Interviewer: Our starting design is a nanobody against a bacterial DUF4411 family protein.

Target: MNKYLIDTNIFIESAYRFYAFDICPGFWEFLNKCARLDSVKSIDKVYKEITSDNPKLQDFKEQLNNRRFFLSIENISLESYAEVSQALQTMQYTDIAIKDFSKGADYFLVALAYQESYTIVTHEAKSGNNAKNTIKIPNVCESLKIDCIDIAEFLRREQARFILENTTQQES

Nanobody: QLQLVESGGGLVQAGGSLRLSCTASGSPYAMGWFRQGPGKEREFVAVIMVEHDLTYYVDSVKGRFTISRDNAKNTLYLQMNSLKSEDTAVYYCAASRLGILEFRYWGKGTRVTVSS

Co-folded model of the target and the binder:
């Protein structure tokens, strides 16, 4: 079965831009289904990064948290951290870029994905190989041979389909 | 620019205890203890990820050693209990300011000798 780790920006950008709760509730129902099947997870650092004032997103993240959707970074081995760290050094990023990458969830998402063979789902776009000032998840994933996809590819792989609901002209 | 000073090494009988200390002159993201026995390669002992309060141990010391820190004093500790002769080594404090497992800063070491 496919296993996915969801980056913070998937939650935020979906709620505010791409799949707002009032426009596309089917997206959130689908994501919740994937969470119940244990095919989709994230980490506790992502939970802490979802600081939005959107009440539906806050309710949704708490519902997921109550079902242990956000894995503890305690599950990540020292060896996995070391492998990601070595990849970052080989790619010659600046110290500031590395600090930013490790301050949030990104370093830990990549380490867990490496360890457990997760596919990472993120809105981050790959940057050029000469961009040493900012680390993007897709670039690190390429170096570590971790599958890294955007939300559209995730939905296609999981065969999600959202359609307009037919509305009768009569209400009860 | 980050300086690390170890203390607490010494001679102890097998089964005994020692507490190592390491004071950092700055605010590291990760700190750890490494050791090097006579004629051996340096090996990982324990690490704490300071920002996340997560600890990791090499299998040979689990249940016997405890890593901890005092946030106010920027001091790292290693409580070593039930010491064995194979724990004899120079113990090095190490630190990272980058938040990843890349230890660029090292102390000069403190010697621990465990006698039979």
């Amino acid at each position: 079965m496919n296993k996915y780790l969801i980056d913070t920006n998937i939650f935020i950008e979906s709620a505010y831009r791409f799949y707002a709760f009032d426009i596309c509730p089917g997206f959130w129902e689908f994501l919740n289904k994937c969470a119940r099947l244990d095919s989709v997870k994230s980490i506790d650092k992502v939970y802490k990064e979802i600081t939005s004032d959107n009440p539906k997103l806050q309710d949704f993240k708490e519902q997921l948290n109550n079902r242990r959707f956000f894995l503890s970074i305690e599950n990540i081995s020292l060896e996995s951290y070391a492998e990601v760290s070595q990849a970052l050094q080989t790619m010659q990023y600046t110290d500031i870029a590395i600090k930013d990458f490790s301050k949030g969830a990104d370093y830990f998402l990549v380490a867990l994905a490496y360890q457990e063979s997760y596919t990472i789902v993120t809105h981050e776009a790959k940057s050029g190989n000469n961009a040493k000032n900012t680390i993007k998840i897709p670039n690190v994933c390429e170096s570590l041979k971790i599958d890294c996809i955007d939300i559209a590819e995730f939905l296609r792989r999981e065969q999600a389909r959202f359609i307009l609901e037919n509305t009768t002209q009569q209400e009860s | 620019q980050l300086q690390l000073v170890e203390s607490g090494g010494g001679l102890v009988q097998a089964g005994g205890s020692l507490r190592l200390s390491c004071t950092a002159s700055g605010s590291p993201y990760a700190m750890g203890w490494f050791r090097q026995g006579p004629g051996k390669e340096r090996e990982f002992v324990a690490v704490i990820m300071v920002e996340h309060d997560l600890t990791y141990y090499v299998d040979s010391v689990k249940g016997r050693f405890t890593i901890s820190r005092d946030n106010a004093k920027n001091t790292l500790y290693l409580q070593m209990n039930s010491l064995k002769s194979e724990d004899t080594a120079v113990y090095y404090c190490a630190a990272s300011r980058l938040g990843i497992l890349e230890f660029r800063y090292w102390g000069k070491g403190t010697r621990v000798t465990v006698s039979s």

How does it sit?

Designer: None of these binders has been made or tested, so every structure and outcome is a prediction. Numbering runs sequentially along each chain, without an antibody scheme.

Binder Phe44, Met49, Tyr56 and Leu101 gather around target Leu78 and Tyr81. Binder His52 hydrogen-bonds to target Lys45 and, with binder Leu54, covers target Ile73. Binder Leu98 and Ile100 meet target Ile98, while binder Arg104 forms a salt bridge with target Asp95.

Interviewer: If the binder carried Tyr29→Arg, Leu54→Met and Leu101→Asp, would binding get stronger?

Designer: No, it is predicted to weaken greatly, with no reliable bound arrangement. Putting a charge where leucine meets target Leu78 and Tyr81 is plausibly costly, though the edits aren't separated.

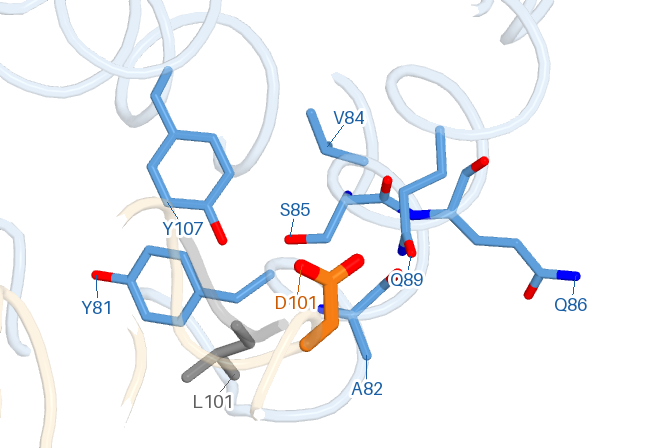
Leu101→Asp laid onto the earlier pose, with the old side chain gray, the new one orange and target residues, including Tyr81 and Ser85, blue. These views use one predicted model apiece and draw its polar contacts as dashes; the discussion ignores those that don't recur across predictions.

Interviewer: Predict the consequence of Leu54→Ile, Leu101→Val and Glu102→Asp for target engagement.

Designer: Probably no change. Binder Ile54 keeps target Ile73 but loses Glu74, the valine shifts to target Ala82, and the aspartate only grazes target Gln89.

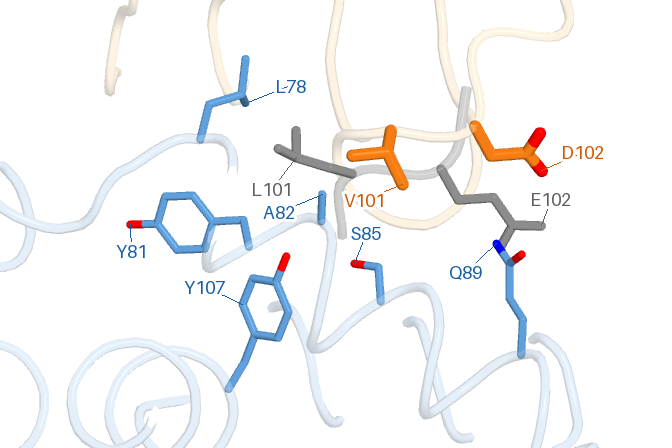
Leu101→Val and Glu102→Asp, with target Ala82 and Gln89.

Interviewer: True or false: a candidate with Leu98→Tyr, Leu101→Phe and Glu102→Asp binds about as well as the current lead?

Designer: True, as modelled. The tyrosine loses target Ile98, and the aspartate sits near the similarly charged target Asp95. The phenylalanine adds target Ala82 but lacks leucine's backbone hydrogen bonds. Gains and losses may cancel.

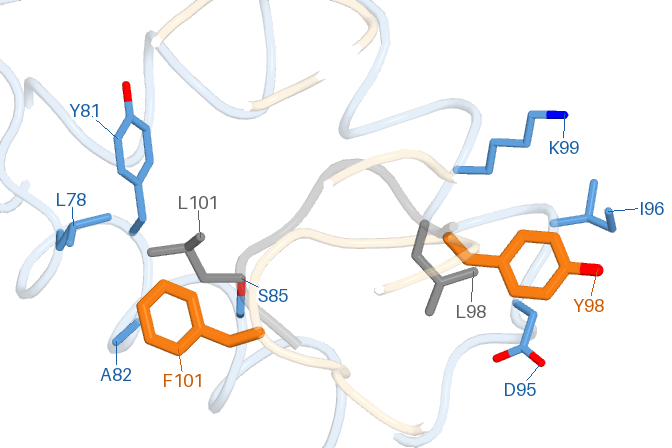
Leu101→Phe and Leu98→Tyr, with target Tyr81, Ala82 and Lys99.

Interviewer: Does Glu102→Asp alone weaken or strengthen the grip?

Designer: Neither, the predicted grip is essentially unchanged. The shorter acid still meets target Gln89 and adds a hydrogen bond, which may merely replace one with water.

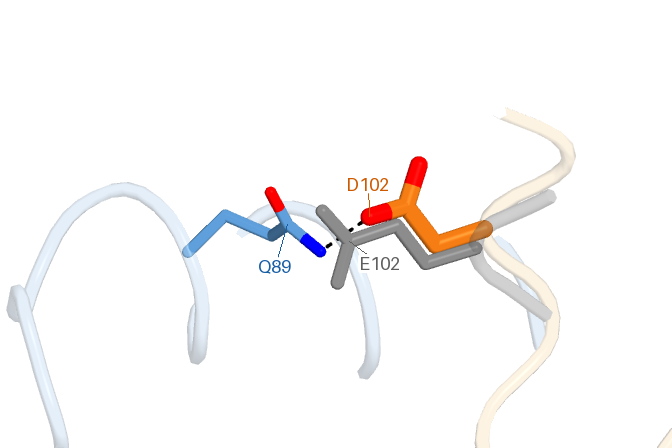
Glu102→Asp, with target Gln89.

Interviewer: With His52→Ile and Arg104→His, would binding get stronger?

Designer: No, computed binding is far weaker, and the nanobody's placement becomes uncertain. Isoleucine cannot reproduce the hydrogen bond to target Lys45, and mostly neutral histidine poorly replaces arginine opposite target Asp95. Either could matter.

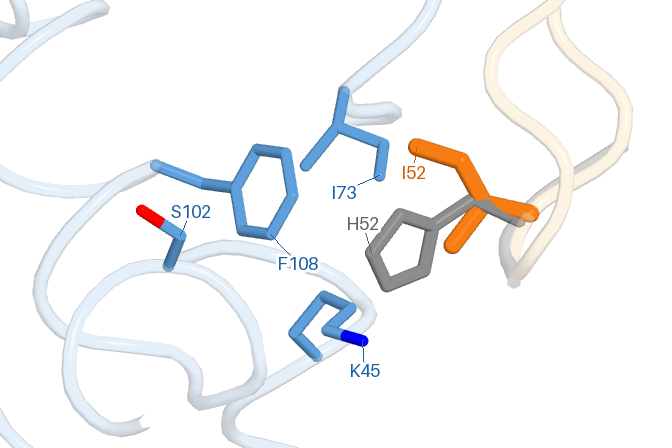
His52→Ile, with target Lys45, Ile73 and Phe108.

Interviewer: What do you predict for His52→Leu, Leu101→Met and Glu102→Asn?

Designer: Probably weaker engagement. The new leucine retains target Phe108 but loses Lys45 and Ile73. Methionine still covers target Leu78 and Tyr81, without the backbone hydrogen bonds, and asparagine makes little contact. Lost polar interactions may contribute.

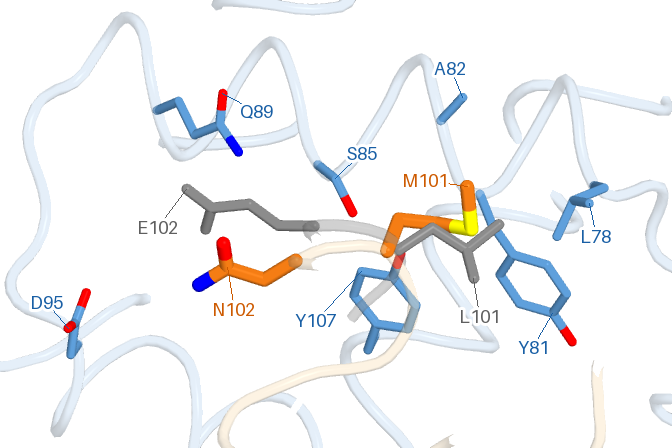
Leu101→Met and Glu102→Asn, with target Leu78, Tyr81 and Gln89.

Interviewer: Met49→Trp with Ile100→Tyr roughly matches the current lead. True or false?

Designer: False; it is predicted to bind far worse, with no dependable pose. Binder Met49 already touches target Tyr81, and binder Ile100 nestles among target Ser85, Leu88, Ile98 and Tyr107. Large rings may overcrowd these places.

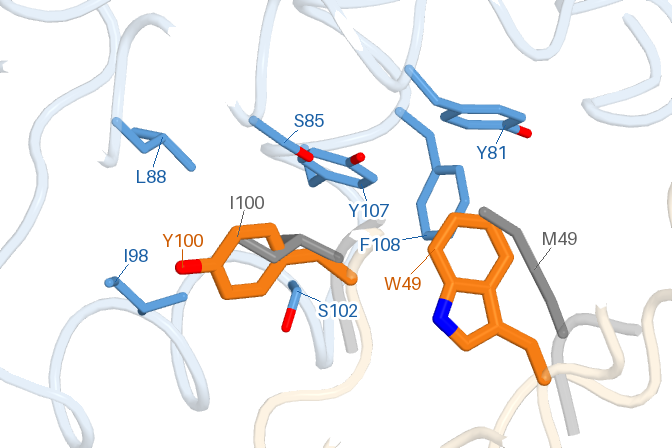
Ile100→Tyr and Met49→Trp, with target Tyr81, Leu88 and Tyr107.

Interviewer: Does Leu54→Trp loosen or tighten the grip?

Designer: It loosens the predicted grip greatly, leaving no convincing placement. Leucine lies against target Ile73 and Glu74, where tryptophan is probably too bulky. The starting design remains the current lead.

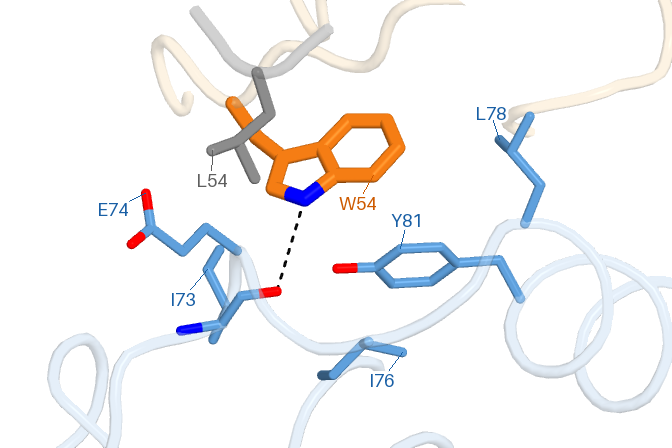
Leu54→Trp, with target Ile73 and Glu74.

Interviewer: If the binder carried Gly99→Leu, would binding get stronger?

Designer: Yes, predicted binding strengthens, and this becomes the current lead. Glycine hardly reaches the target, whereas leucine meets target Ser85, Leu88, Ile98 and Tyr107. Binder Ile100, the previous occupant, moves toward target Leu78 and Tyr81. Burying more nonpolar surface probably explains the gain.

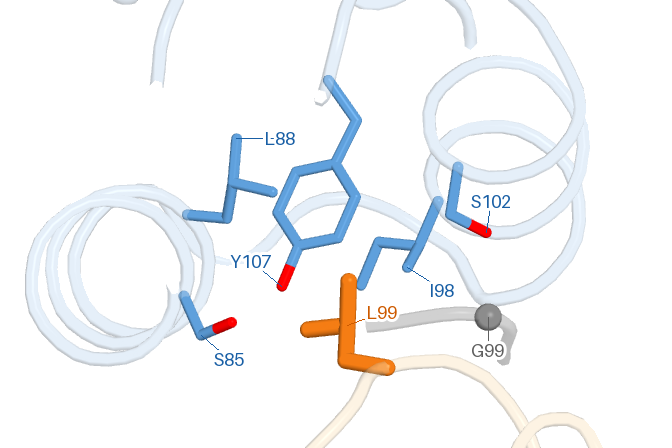
Gly99→Leu, with target Ser85, Leu88, Ile98 and Tyr107.

Interviewer: Predict the consequence of Tyr29→Leu and Ile100→Pro.

Designer: Probably much weaker engagement. In the current lead, binder Tyr29 hydrogen-bonds to the backbone of target Ser102, a bond leucine loses. Proline keeps target Tyr107 but gives up Leu78 and Tyr81. This pair alone cannot show which loss matters more.

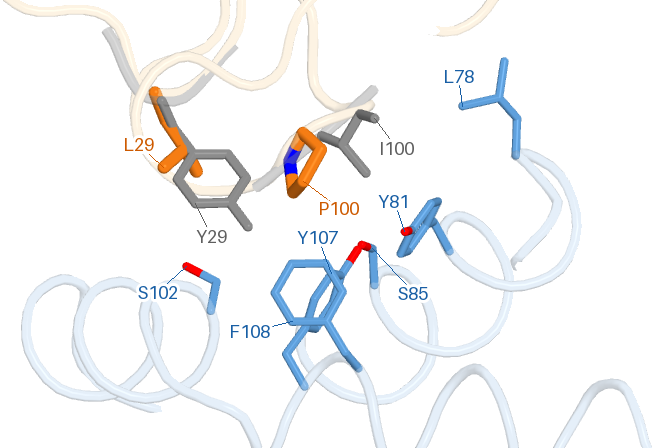
Ile100→Pro and Tyr29→Leu, with target Tyr81, Ser102 and Tyr107.

Interviewer: True or false: His52→Tyr with Leu54→Val binds about as well as the current lead?

Designer: False; it binds better in the predictions, and both edits carry forward. Tyrosine lies against target Lys45, Ile73 and Phe108, trading histidine's hydrogen bonds for one to the backbone of target Lys103. Valine preserves contact with target Ile73 and Glu74. The larger polar ring may fit better, although its effect isn't isolated.

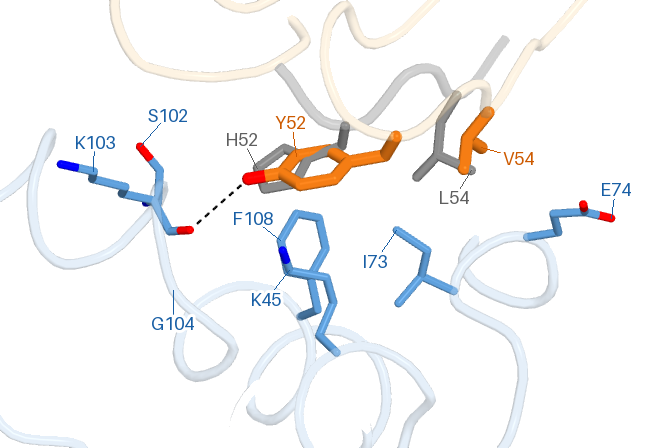
His52→Tyr and Leu54→Val, with target Lys45, Ile73, Lys103 and Phe108.

Interviewer: Do Tyr52→His, Arg97→Leu and Leu101→Val weaken or strengthen the grip?

Designer: They weaken the modelled grip. Histidine bonds to target Lys45 but loses Ile73 and Lys103. Removing binder Arg97 breaks the current lead's salt bridge to target Asp95, and valine keeps target Ala82 but loses Leu78. Any of these could contribute.

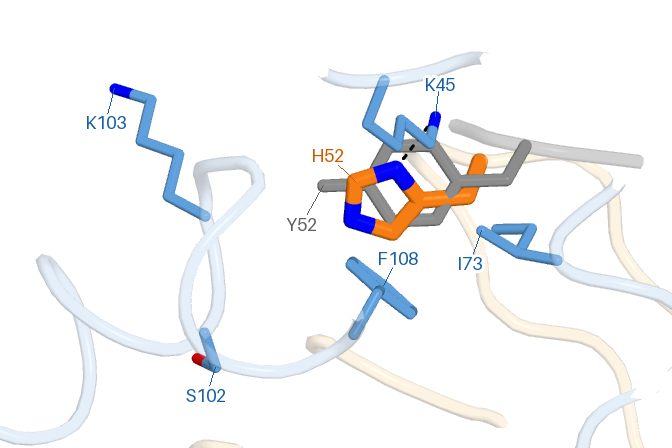
Tyr52→His, with target Lys45, Ile73 and Lys103.

Interviewer: With Val54→Ile, Ile100→Pro and Leu101→Val, would binding get stronger?

Designer: Yes, it is expected to, and this candidate becomes the current lead. Isoleucine keeps target Ile73 and Glu74, proline meets target Tyr81 and Tyr107, and valine meets target Tyr81 and Ala82. Other contacts disappear, so contacts alone don't explain the gain. Proline might steady the loop; its earlier poor showing could reflect the accompanying Tyr29→Leu or different neighbours.

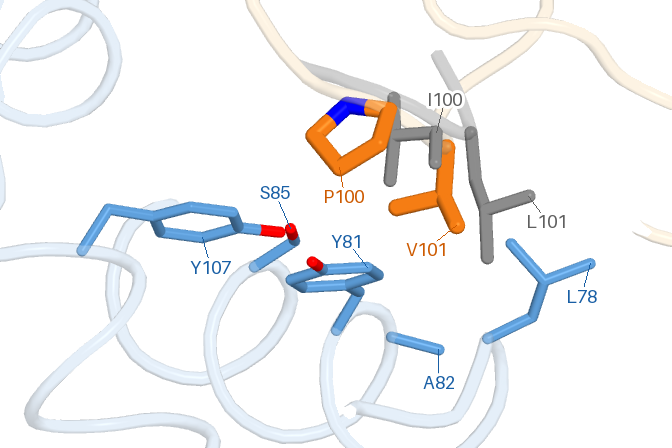
Leu101→Val and Ile100→Pro, with target Tyr81, Ala82 and Tyr107.

Interviewer: What do you predict for Leu98→Tyr and Arg104→Ser?

Designer: Probably no change in engagement. Tyrosine loses target Ile98 but preserves the backbone hydrogen bond to target Ser102. Serine drops arginine's hydrogen bond to target Gln89, suggesting that bond is dispensable here.

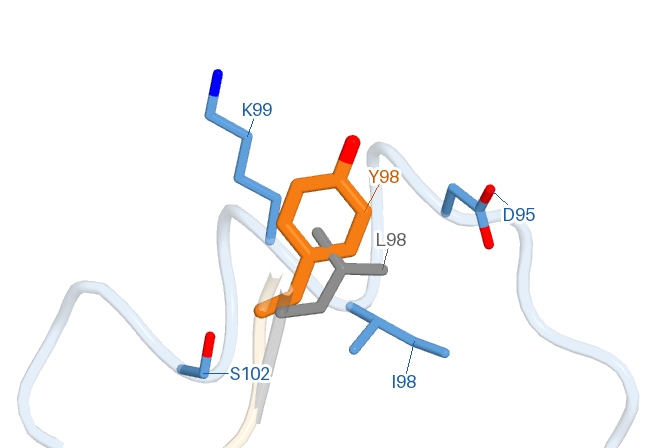
Leu98→Tyr, with target Asp95, Ile98, Lys99 and Ser102.

Interviewer: Leu98→Tyr alone roughly matches the current lead. True or false?

Designer: True, predicted binding is about equal, so leucine stays. Both side chains rest against target Asp95 and Lys99, and the backbone bond persists, which may explain the tolerance.

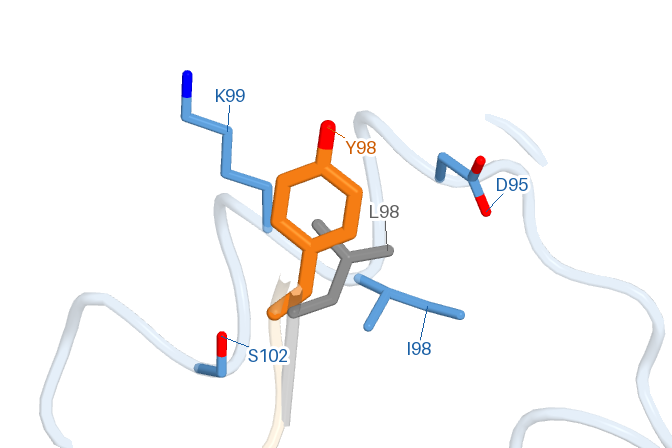
Leu98→Tyr, with target Asp95, Lys99 and Ser102.

Interviewer: Do Ile54→Leu, Leu99→Val and Arg104→Gln loosen or tighten the grip?

Designer: They loosen the computed grip. Valine retains target Tyr107 but no longer reaches Ser85 or Ile98. Binder position 54 keeps its partners, while glutamine loses target Gln89. I suspect valine's shorter reach, since losing Arg104 is tolerated in an earlier candidate, but these edits come together.

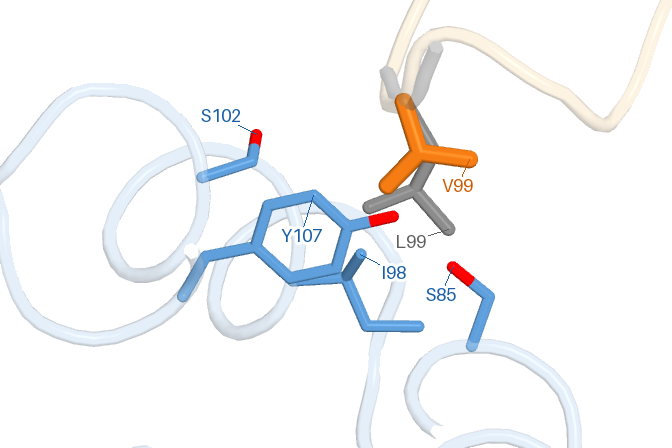
Leu99→Val, with target Ser85, Ile98 and Tyr107.

Interviewer: If the binder carried Arg97→Gly and Leu98→Thr, would binding get stronger?

Designer: No, predicted binding falls sharply. Glycine removes the salt bridge to target Asp95 and may slacken the loop. Threonine keeps target Ile98 and Lys99 but loses Asp95 and the backbone bond to Ser102. Binder Tyr29, Met49 and Pro100 also lose contacts, suggesting a wider shift.

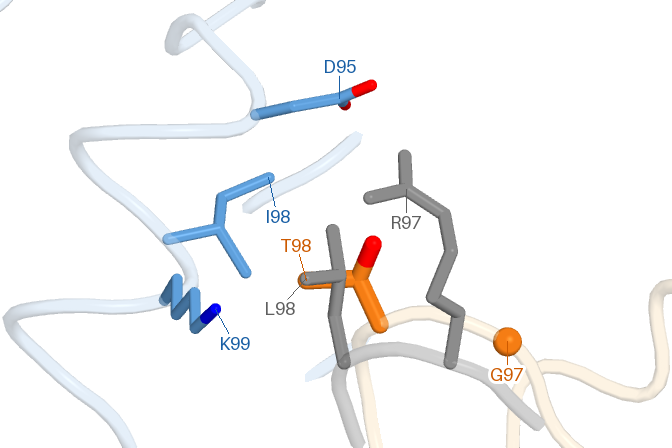
Leu98→Thr and Arg97→Gly, with target Asp95, Ile98 and Lys99.

Interviewer: Which design is best overall?

Designer: The one carrying His52→Tyr, Leu54→Ile, Gly99→Leu, Ile100→Pro and Leu101→Val. It is predicted to bind far better than the start, with a confidently modelled interface.

Its sequence: QLQLVESGGGLVQAGGSLRLSCTASGSPYAMGWFRQGPGKEREFVAVIMVEYDITYYVDSVKGRFTISRDNAKNTLYLQMNSLKSEDTAVYYCAASRLLPVEFRYWGKGTRVTVSS

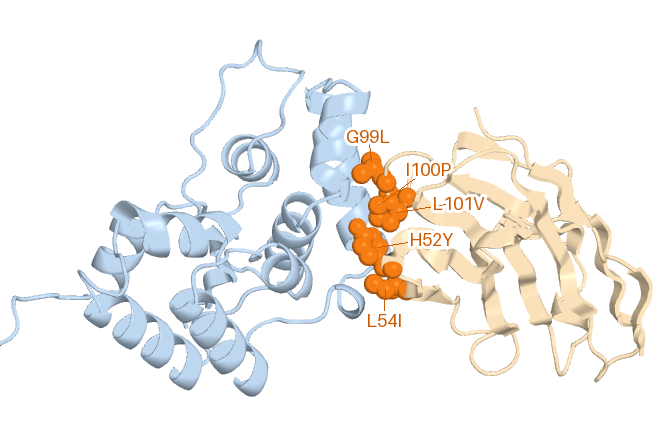
The whole final complex, with the target pale blue, the binder pale orange and side chains that differ from the start as orange spheres.

Interviewer: What does this target want from a binder?

Designer: The predictions favor closely fitted nonpolar side chains supported by polar contacts. The clearest gain is binder Leu99, reaching target Ser85, Ile98 and Tyr107. Binder Pro100 and Val101 join Met49 around target Tyr81, while binder Phe44 and Tyr56 cover target Leu78. Binder position 54 suits a medium aliphatic residue beside target Ile73.

Less directly, combined edits favor binder Tyr52 against target Lys45 and Phe108, binder Tyr29 bonding to target Ser102, and binder Arg97 opposite target Asp95. Binder position 98 accepts leucine or tyrosine, and 102 and 104 appear more forgiving.

The predictions argue against tryptophan at binder position 54. With less certainty, they also discourage large rings at 49 and 100, an aliphatic residue at 52, a short side chain at 99, a negative charge at 101, and giving up Tyr29 or Arg97.